Designing a minibinder against an eL8/eL30/eS12/Gadd45 domain protein

The target was a ribosomal protein eL8/eL30/eS12/Gadd45 domain-containing protein from Heterotrichida, possibly a single domain of it.

Target sequence: MVDEPHKKKKSEEQPFRSPIADPFAESSLSKKIVKVTSKFSEGGLAKRGVKEVVKALKKKKRGIVILAGDITPIELVAHIPVICENNGNPYIYVKTKDYLGTASLSKRPTTVFMLSRPPKAHDLKDAYDELYEEISNINPYLQDK

Starting binder, 77 residues: SPRMARAFELFREMKAHPERAEALLYELLETFSNNRALAKTLRVMIEQFKQMNPEEQARKVAGIEGFFRGLAETIDL

Computed backbone of the complex, before any changes:
């Protein structure tokens, strides 16, 4: 008897990945990012889209930046990693704009999302700090100091 | 910013001499080789440029210039 393979949505197909999509979240980290991103959206601590995220970065707002890894042309988002490294904000790519849209509780694809740093007493501060550390460990420019 | 001034000088040269654009893009990369994310991004943009026909290349140079103009407005050097 041949067991029927367990059915999944199209997670087995590899979507296009932009050549600048580095660092890229592996599966386990991606799931954590989705969970935390959903909570930040509900809590009003999130910024969505290139315009809002760049505005926050120009004001030196602290946060974690999450980008979709399938954006073309790369000029649409390529400035965000440069600004993030200049400001010391950790950033990471997830597989697609649809994936990030779902994580941000949006019906629309989402190119970039920013988790604003919560106040110290906030319920989401511990989750933020844990994710911040994990993403910082992947970003070599943030290690050491 | 000396580096940004150099960048826009290079873009001016690329517009005046499209046949030199590839070489001038490598000079741009060298100018910003001290910035990890920017150098990495420029390497990708140059490789994309090299795969393009001349009309696409002209649009790519304009796109790269717009990218630099956005950075100049945001911060740093």
């Amino acid at each position: 008897m041949v067991d029927e393979p367990h059915k999944k949505k199209k997670s087995e197909e590899q979507p296009f990945r932009s050549p600048i999509a580095d660092p890229f979240a592996e599966s386990s980290l991606s799931k954590k990012i989705v969970k935390v991103t959903s909570k930040f959206s509900e809590g009003g601590l999130a910024k969505r889209g290139v315009k809002e995220v760049v505005k926050a970065l120009k004001k030196k707002k602290r946060g974690i930046v999450i980008l979709a890894g399938d954006i073309t042309p790369i000029e649409l988002v390529a400035h965000i990693p440069v600004i993030c490294e200049n400001n010391g904000n950790p950033y990471i790519y997830v597989k697609t704009k649809d994936y990030l849209g779902t994580a941000s509780l949006s019906k629309r694809p989402t190119t970039v999302f920013m988790l604003s740093r919560p106040p110290k007493a906030h319920d989401l501060k511990d989750a933020y700090d844990e994710l911040y550390e994990e993403i910082s460990n992947i970003n070599p420019y943030l290690q050491d100091k | 910013s000396p580096r940004m001034a150099r960048a826009f000088e290079l873009f001016r040269e690329m517009k005046a001499h499209p046949e030199r654009a590839e070489a001038l893009l490598y000079e741009l990369l060298e100018t910003f080789s001290n910035n990890r994310a920017l150098a990495k991004t420029l390497r990708v943009m140059i490789e994309q440029f090299k795969q393009m026909n001349p009309e696409e290349q002209a649009r790519k140079v304009a796109g790269i210039e717009g990218f630099f103009r956005g950075l100049a407005e945001t911060i740093d050097l």

The target site combined nonpolar residues, including P19, I20, I74, A78, P81, V82 and I83, with charged ones, including D22, K58, E75 and E85. The binder faced it mainly with helices 3 and 4. All structures and effects on binding were computed estimates, untested by experiment. Each mutant was made from the current lead, initially the starting binder, and compared with it.

Introducing A37W+I64Y sharply lowered predicted affinity. On helix 3, A37 had rested against target V82 and E85, whereas tryptophan spread as far as target I20, D22 and Y93. On helix 4, Y64 leaned on target E75, which I64 had only grazed. Binder R36 traded its salt bridge with target E85 for one with D144. Either large ring may have been hard to accommodate.

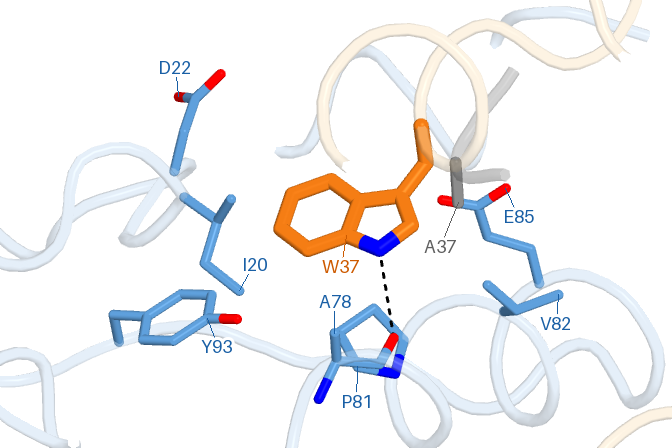
A37W with target I20, D22, A78, P81, V82, E85 and Y93, showing the old side chain in gray, the new in orange and target residues in blue. Throughout, dashed lines are the polar contacts of just the one model drawn; the text counts only contacts that most of the models share.

E73Q, on helix 4, was likely neutral for binding. Glutamate had hardly reached target K58, and the mutant made a backbone hydrogen bond to it. The negative charge seemed dispensable.

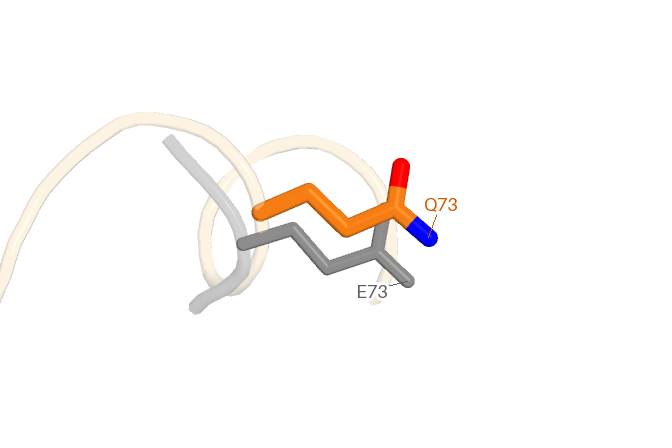
E73Q, with no target residue near enough to draw.

The modeled grip of the Q48M mutant neither tightened nor loosened. Glutamine on helix 3 had brushed target P19 and I74. Methionine settled against I74, but binder V44 lost that contact, perhaps offsetting the gain.

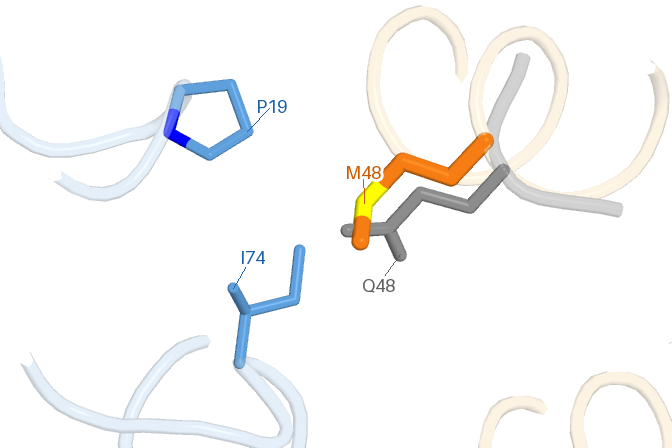
Q48M with target P19 and I74.

Introducing A37S left predicted affinity about the same. Serine replaced alanine's packing with a hydrogen bond to target E85, while binder R36 lost its salt bridge there. One polar interaction apparently substituted for another.

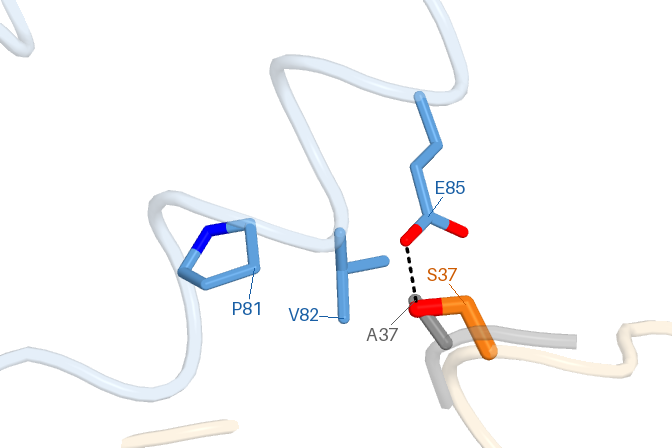
A37S with target P81, V82 and E85.

V44T, on helix 3, was expected to be neutral for binding. Threonine, branched like valine, kept the contacts with target P19, I20 and I74, suggesting that this nonpolar patch tolerated a hydroxyl when shape was preserved.

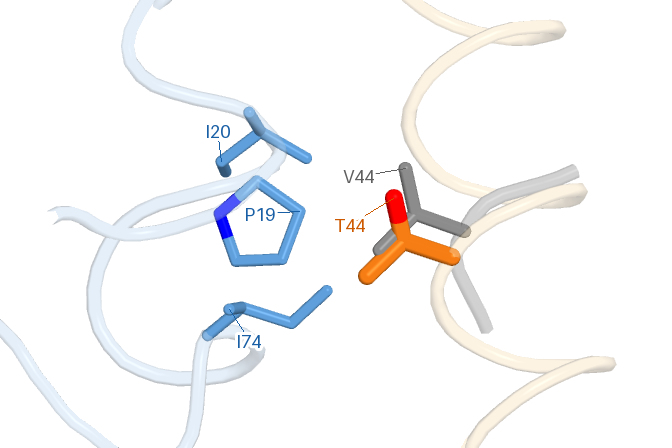
V44T with target P19, I20 and I74.

The computed grip of the F67M+T74N mutant tightened, and it became the current lead. Both positions lay on helix 4. Methionine covered target A78 and H79, as phenylalanine had. Asparagine kept threonine's contacts with target K58 and I83 and added a hydrogen bond to the K58 backbone. That bond or methionine's flexibility could have helped, but neither edit was tested alone.

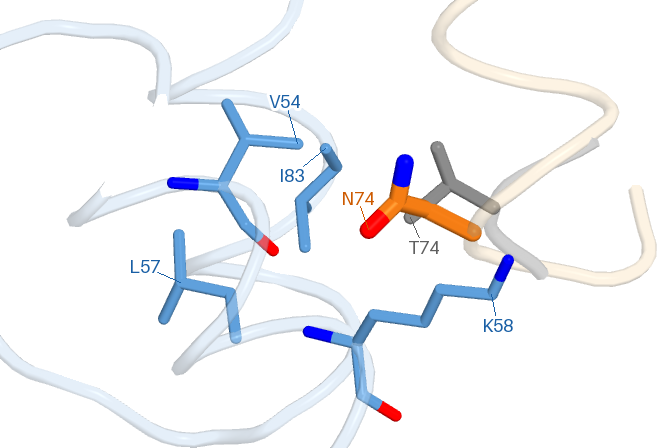
T74N with target V54, L57, K58 and I83.

Introducing L71F greatly reduced predicted affinity. Leucine on helix 4 had nestled against target H79, V82 and I83. Phenylalanine lost I83, and binder I64 left target E75, although binder E73 gained a salt bridge with target K58. The broad, rigid ring probably fitted this surface poorly.

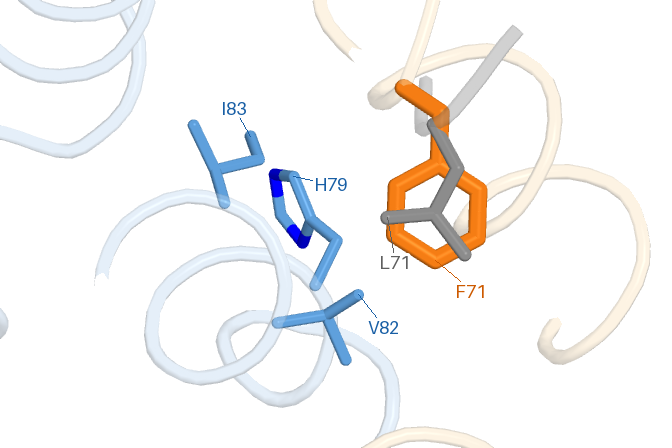
L71F with target H79, V82 and I83.

R36E+I64V was likely very detrimental to binding. On helix 3, E36 stayed against target Y141 but lost arginine's salt bridge with target E85. The shorter V64 no longer reached target E75. Repulsion from E85 and lost packing were both plausible causes.

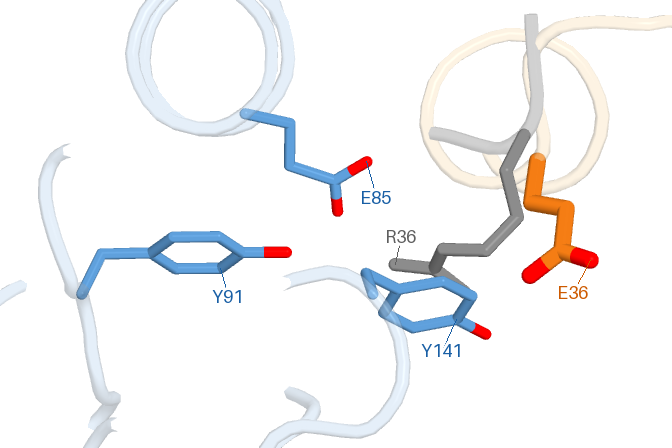
R36E with target E85, Y91 and Y141.

The modeled grip of the M67F+E73A mutant loosened greatly. The restored phenylalanine met target A78 and H79 just as methionine had, and A73 made a backbone hydrogen bond to target K58. These contacts did not explain the decline, which hinted at a preference for M67 without isolating it.

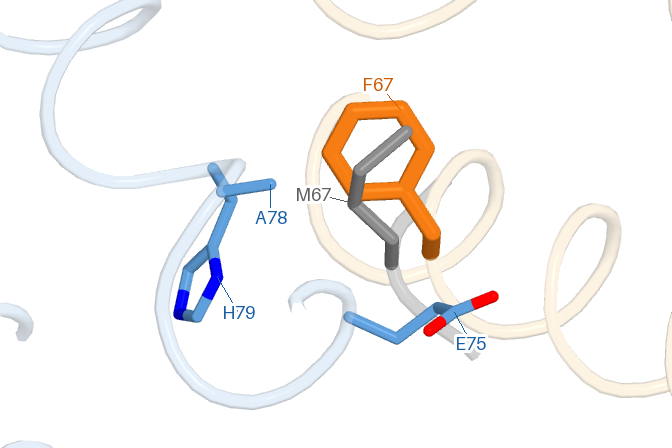
M67F with target E75, A78 and H79.

Introducing L38P+I64Y cut predicted affinity severely. Proline on helix 3 kept leucine's contact with target V82, and Y64 kept isoleucine's with E75, but binder M45, M67 and I75 lost contacts with target E75, A78 and V82, respectively. Proline lacks the amide hydrogen used in helical bonding and may have distorted the helix, though tyrosine could also have contributed.

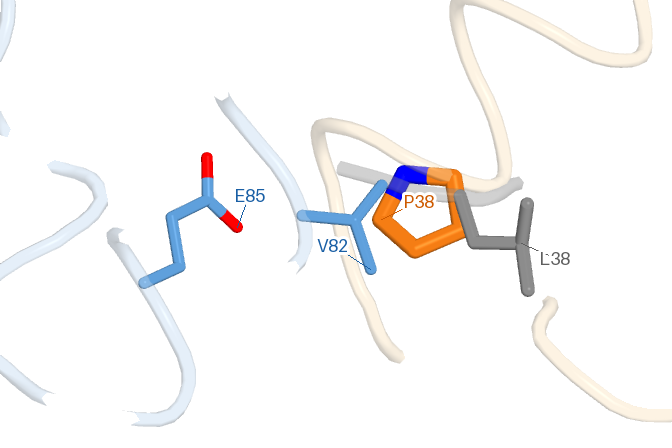
L38P with target V82 and E85.

M45F+K60Y was expected to harm binding greatly. On helix 3, F45 retained methionine's contacts with target I74 and E75. On helix 4, Y60 still touched E75 but could not replace lysine's salt bridge, and binder I64 also lost E75. The missing charge or the added bulk may have been responsible.

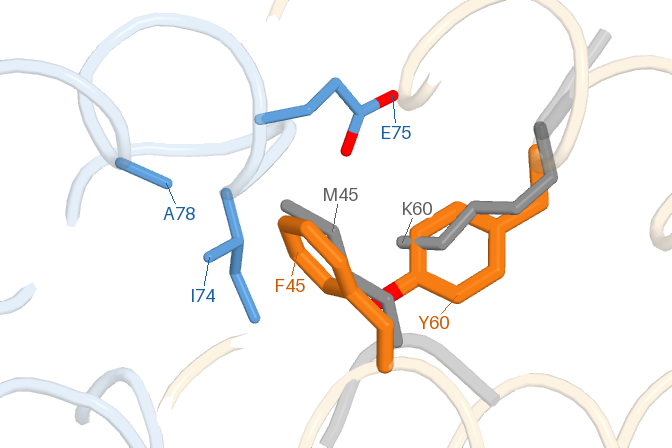
M45F+K60Y with target I74, E75 and A78.

The computed grip of the N35R mutant loosened. Asparagine, in the loop before helix 3, had skimmed target V82, and arginine merely skimmed N86. The new charge found no steady partner and binder I64 slipped from target E75, but the cause remained unclear.

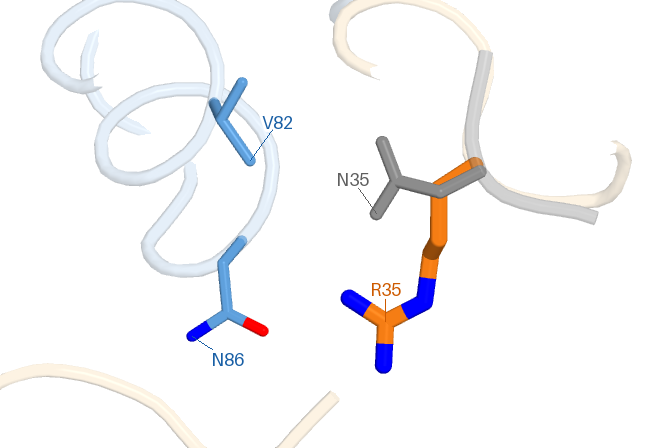
N35R with target V82 and N86.

Introducing L38R+K60Y lowered predicted affinity steeply. The mutant could not be placed reliably on the target, so its contacts were unknown. Chemically, it put a charge where leucine had met the nonpolar target V82 and removed the charge that had paired with target E75.

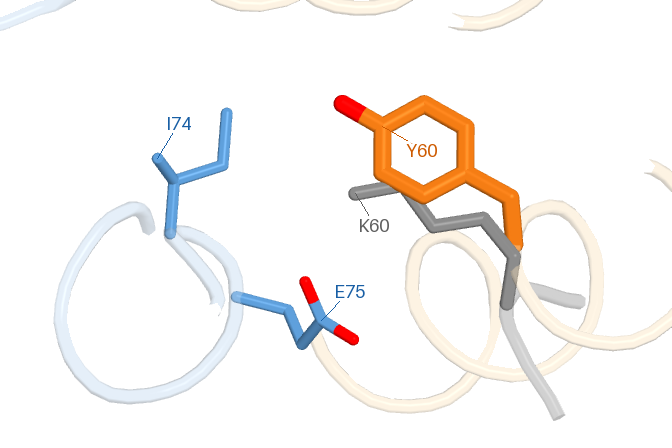
K60Y with target I74 and E75.

A37L was likely beneficial for binding, and this mutant became the current lead, retaining M67 and N74. Alanine in the previous lead had touched only target V82, while leucine also reached P81 and E85. A medium-sized nonpolar side chain apparently filled space that alanine and serine left open, without the bulk of tryptophan.

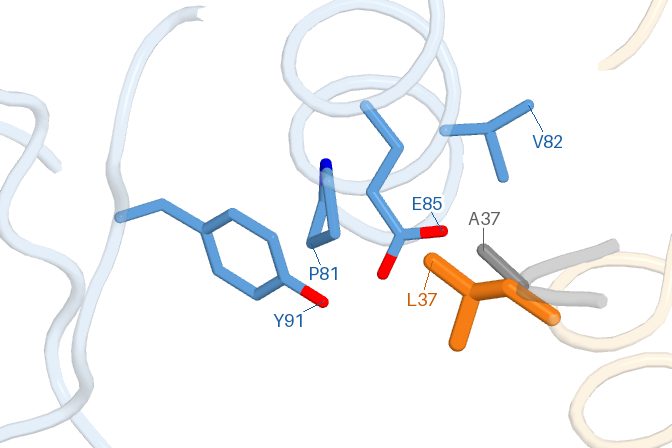
A37L with target P81, V82, E85 and Y91.

The modeled grip of the L38R+E73Y mutant loosened drastically. R38 took leucine's place against target V82. Y73 lay against target V54 and K58, with a backbone hydrogen bond to the latter, where glutamate had made little contact. Binder R36 lost its salt bridge with target E85. A charge against valine was a plausible cause, although tyrosine could not be excluded.

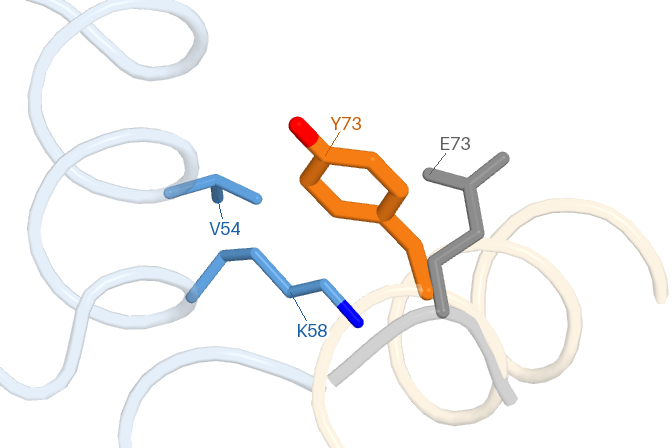
E73Y with target V54 and K58.

Introducing K60L+N74D greatly lowered predicted affinity. Leucine gave up the salt bridge with target E75 and scarcely reached it. D74 still touched target K58 but lost I83 and the bond to the K58 backbone, presumably because a carboxylate cannot donate a hydrogen bond as an amide can. Binder R36 also lost its bridge to target E85.

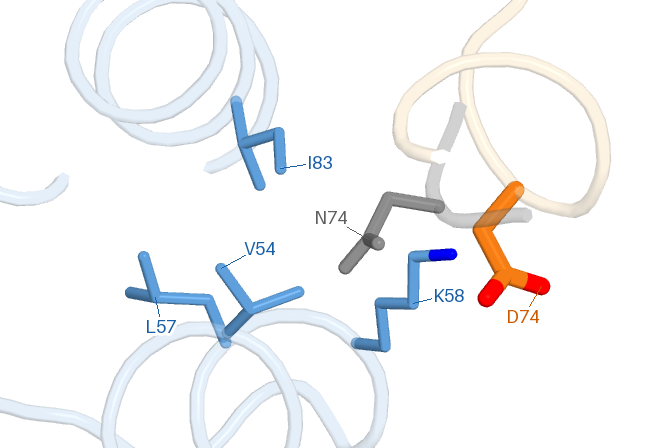
N74D with target V54, L57, K58 and I83.

R36M was likely neutral for binding. Methionine abandoned the salt bridge with target E85 and only brushed Y141. That bridge therefore seemed dispensable, so the earlier R36E+I64V decline more probably reflected the added negative charge or the shortened residue 64.

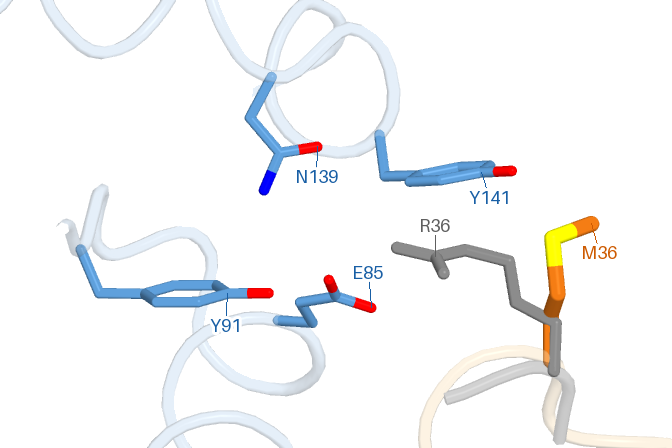
R36M with target E85, Y91, N139 and Y141.

The best design thus carried A37L+F67M+T74N. It was predicted to bind far better than the starting binder, with a confidently modeled interface.

Final sequence: SPRMARAFELFREMKAHPERAEALLYELLETFSNNRLLAKTLRVMIEQFKQMNPEEQARKVAGIEGMFRGLAENIDL

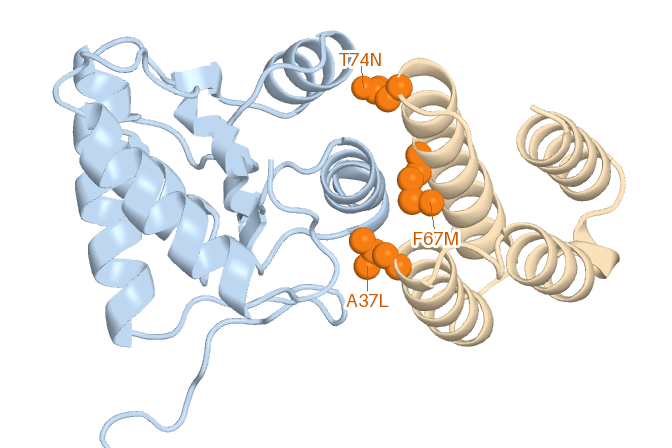
The final complex, with the target in pale blue, the binder in pale orange and the changed side chains as orange spheres.

Overall, the predictions favored medium-sized nonpolar side chains over the target surface from A78 to I83, supplied by binder L37, L38, M67 and L71. The clearest evidence concerned leucine, which outperformed alanine at 37 and phenylalanine at 71. Binder V44 and M45 covered the patch around target I74, and K40 paired with target D22, though K40 was never varied. Paired edits also pointed to a positive residue at binder 60 for target E75, a neutral hydrogen-bond donor at 74 for the target K58 backbone, and isoleucine at 64. The binder tolerated M36, T44, M48 and Q73.

The predictions argued against phenylalanine at binder 71 and arginine at 35. Less certainly, because these edits came in pairs, they disfavored proline or arginine at 38, acids at 36 and 74, loss of K60, and aromatic rings at 37, 45, 64 and 67. Close fit appeared to matter more than simply touching more of the target.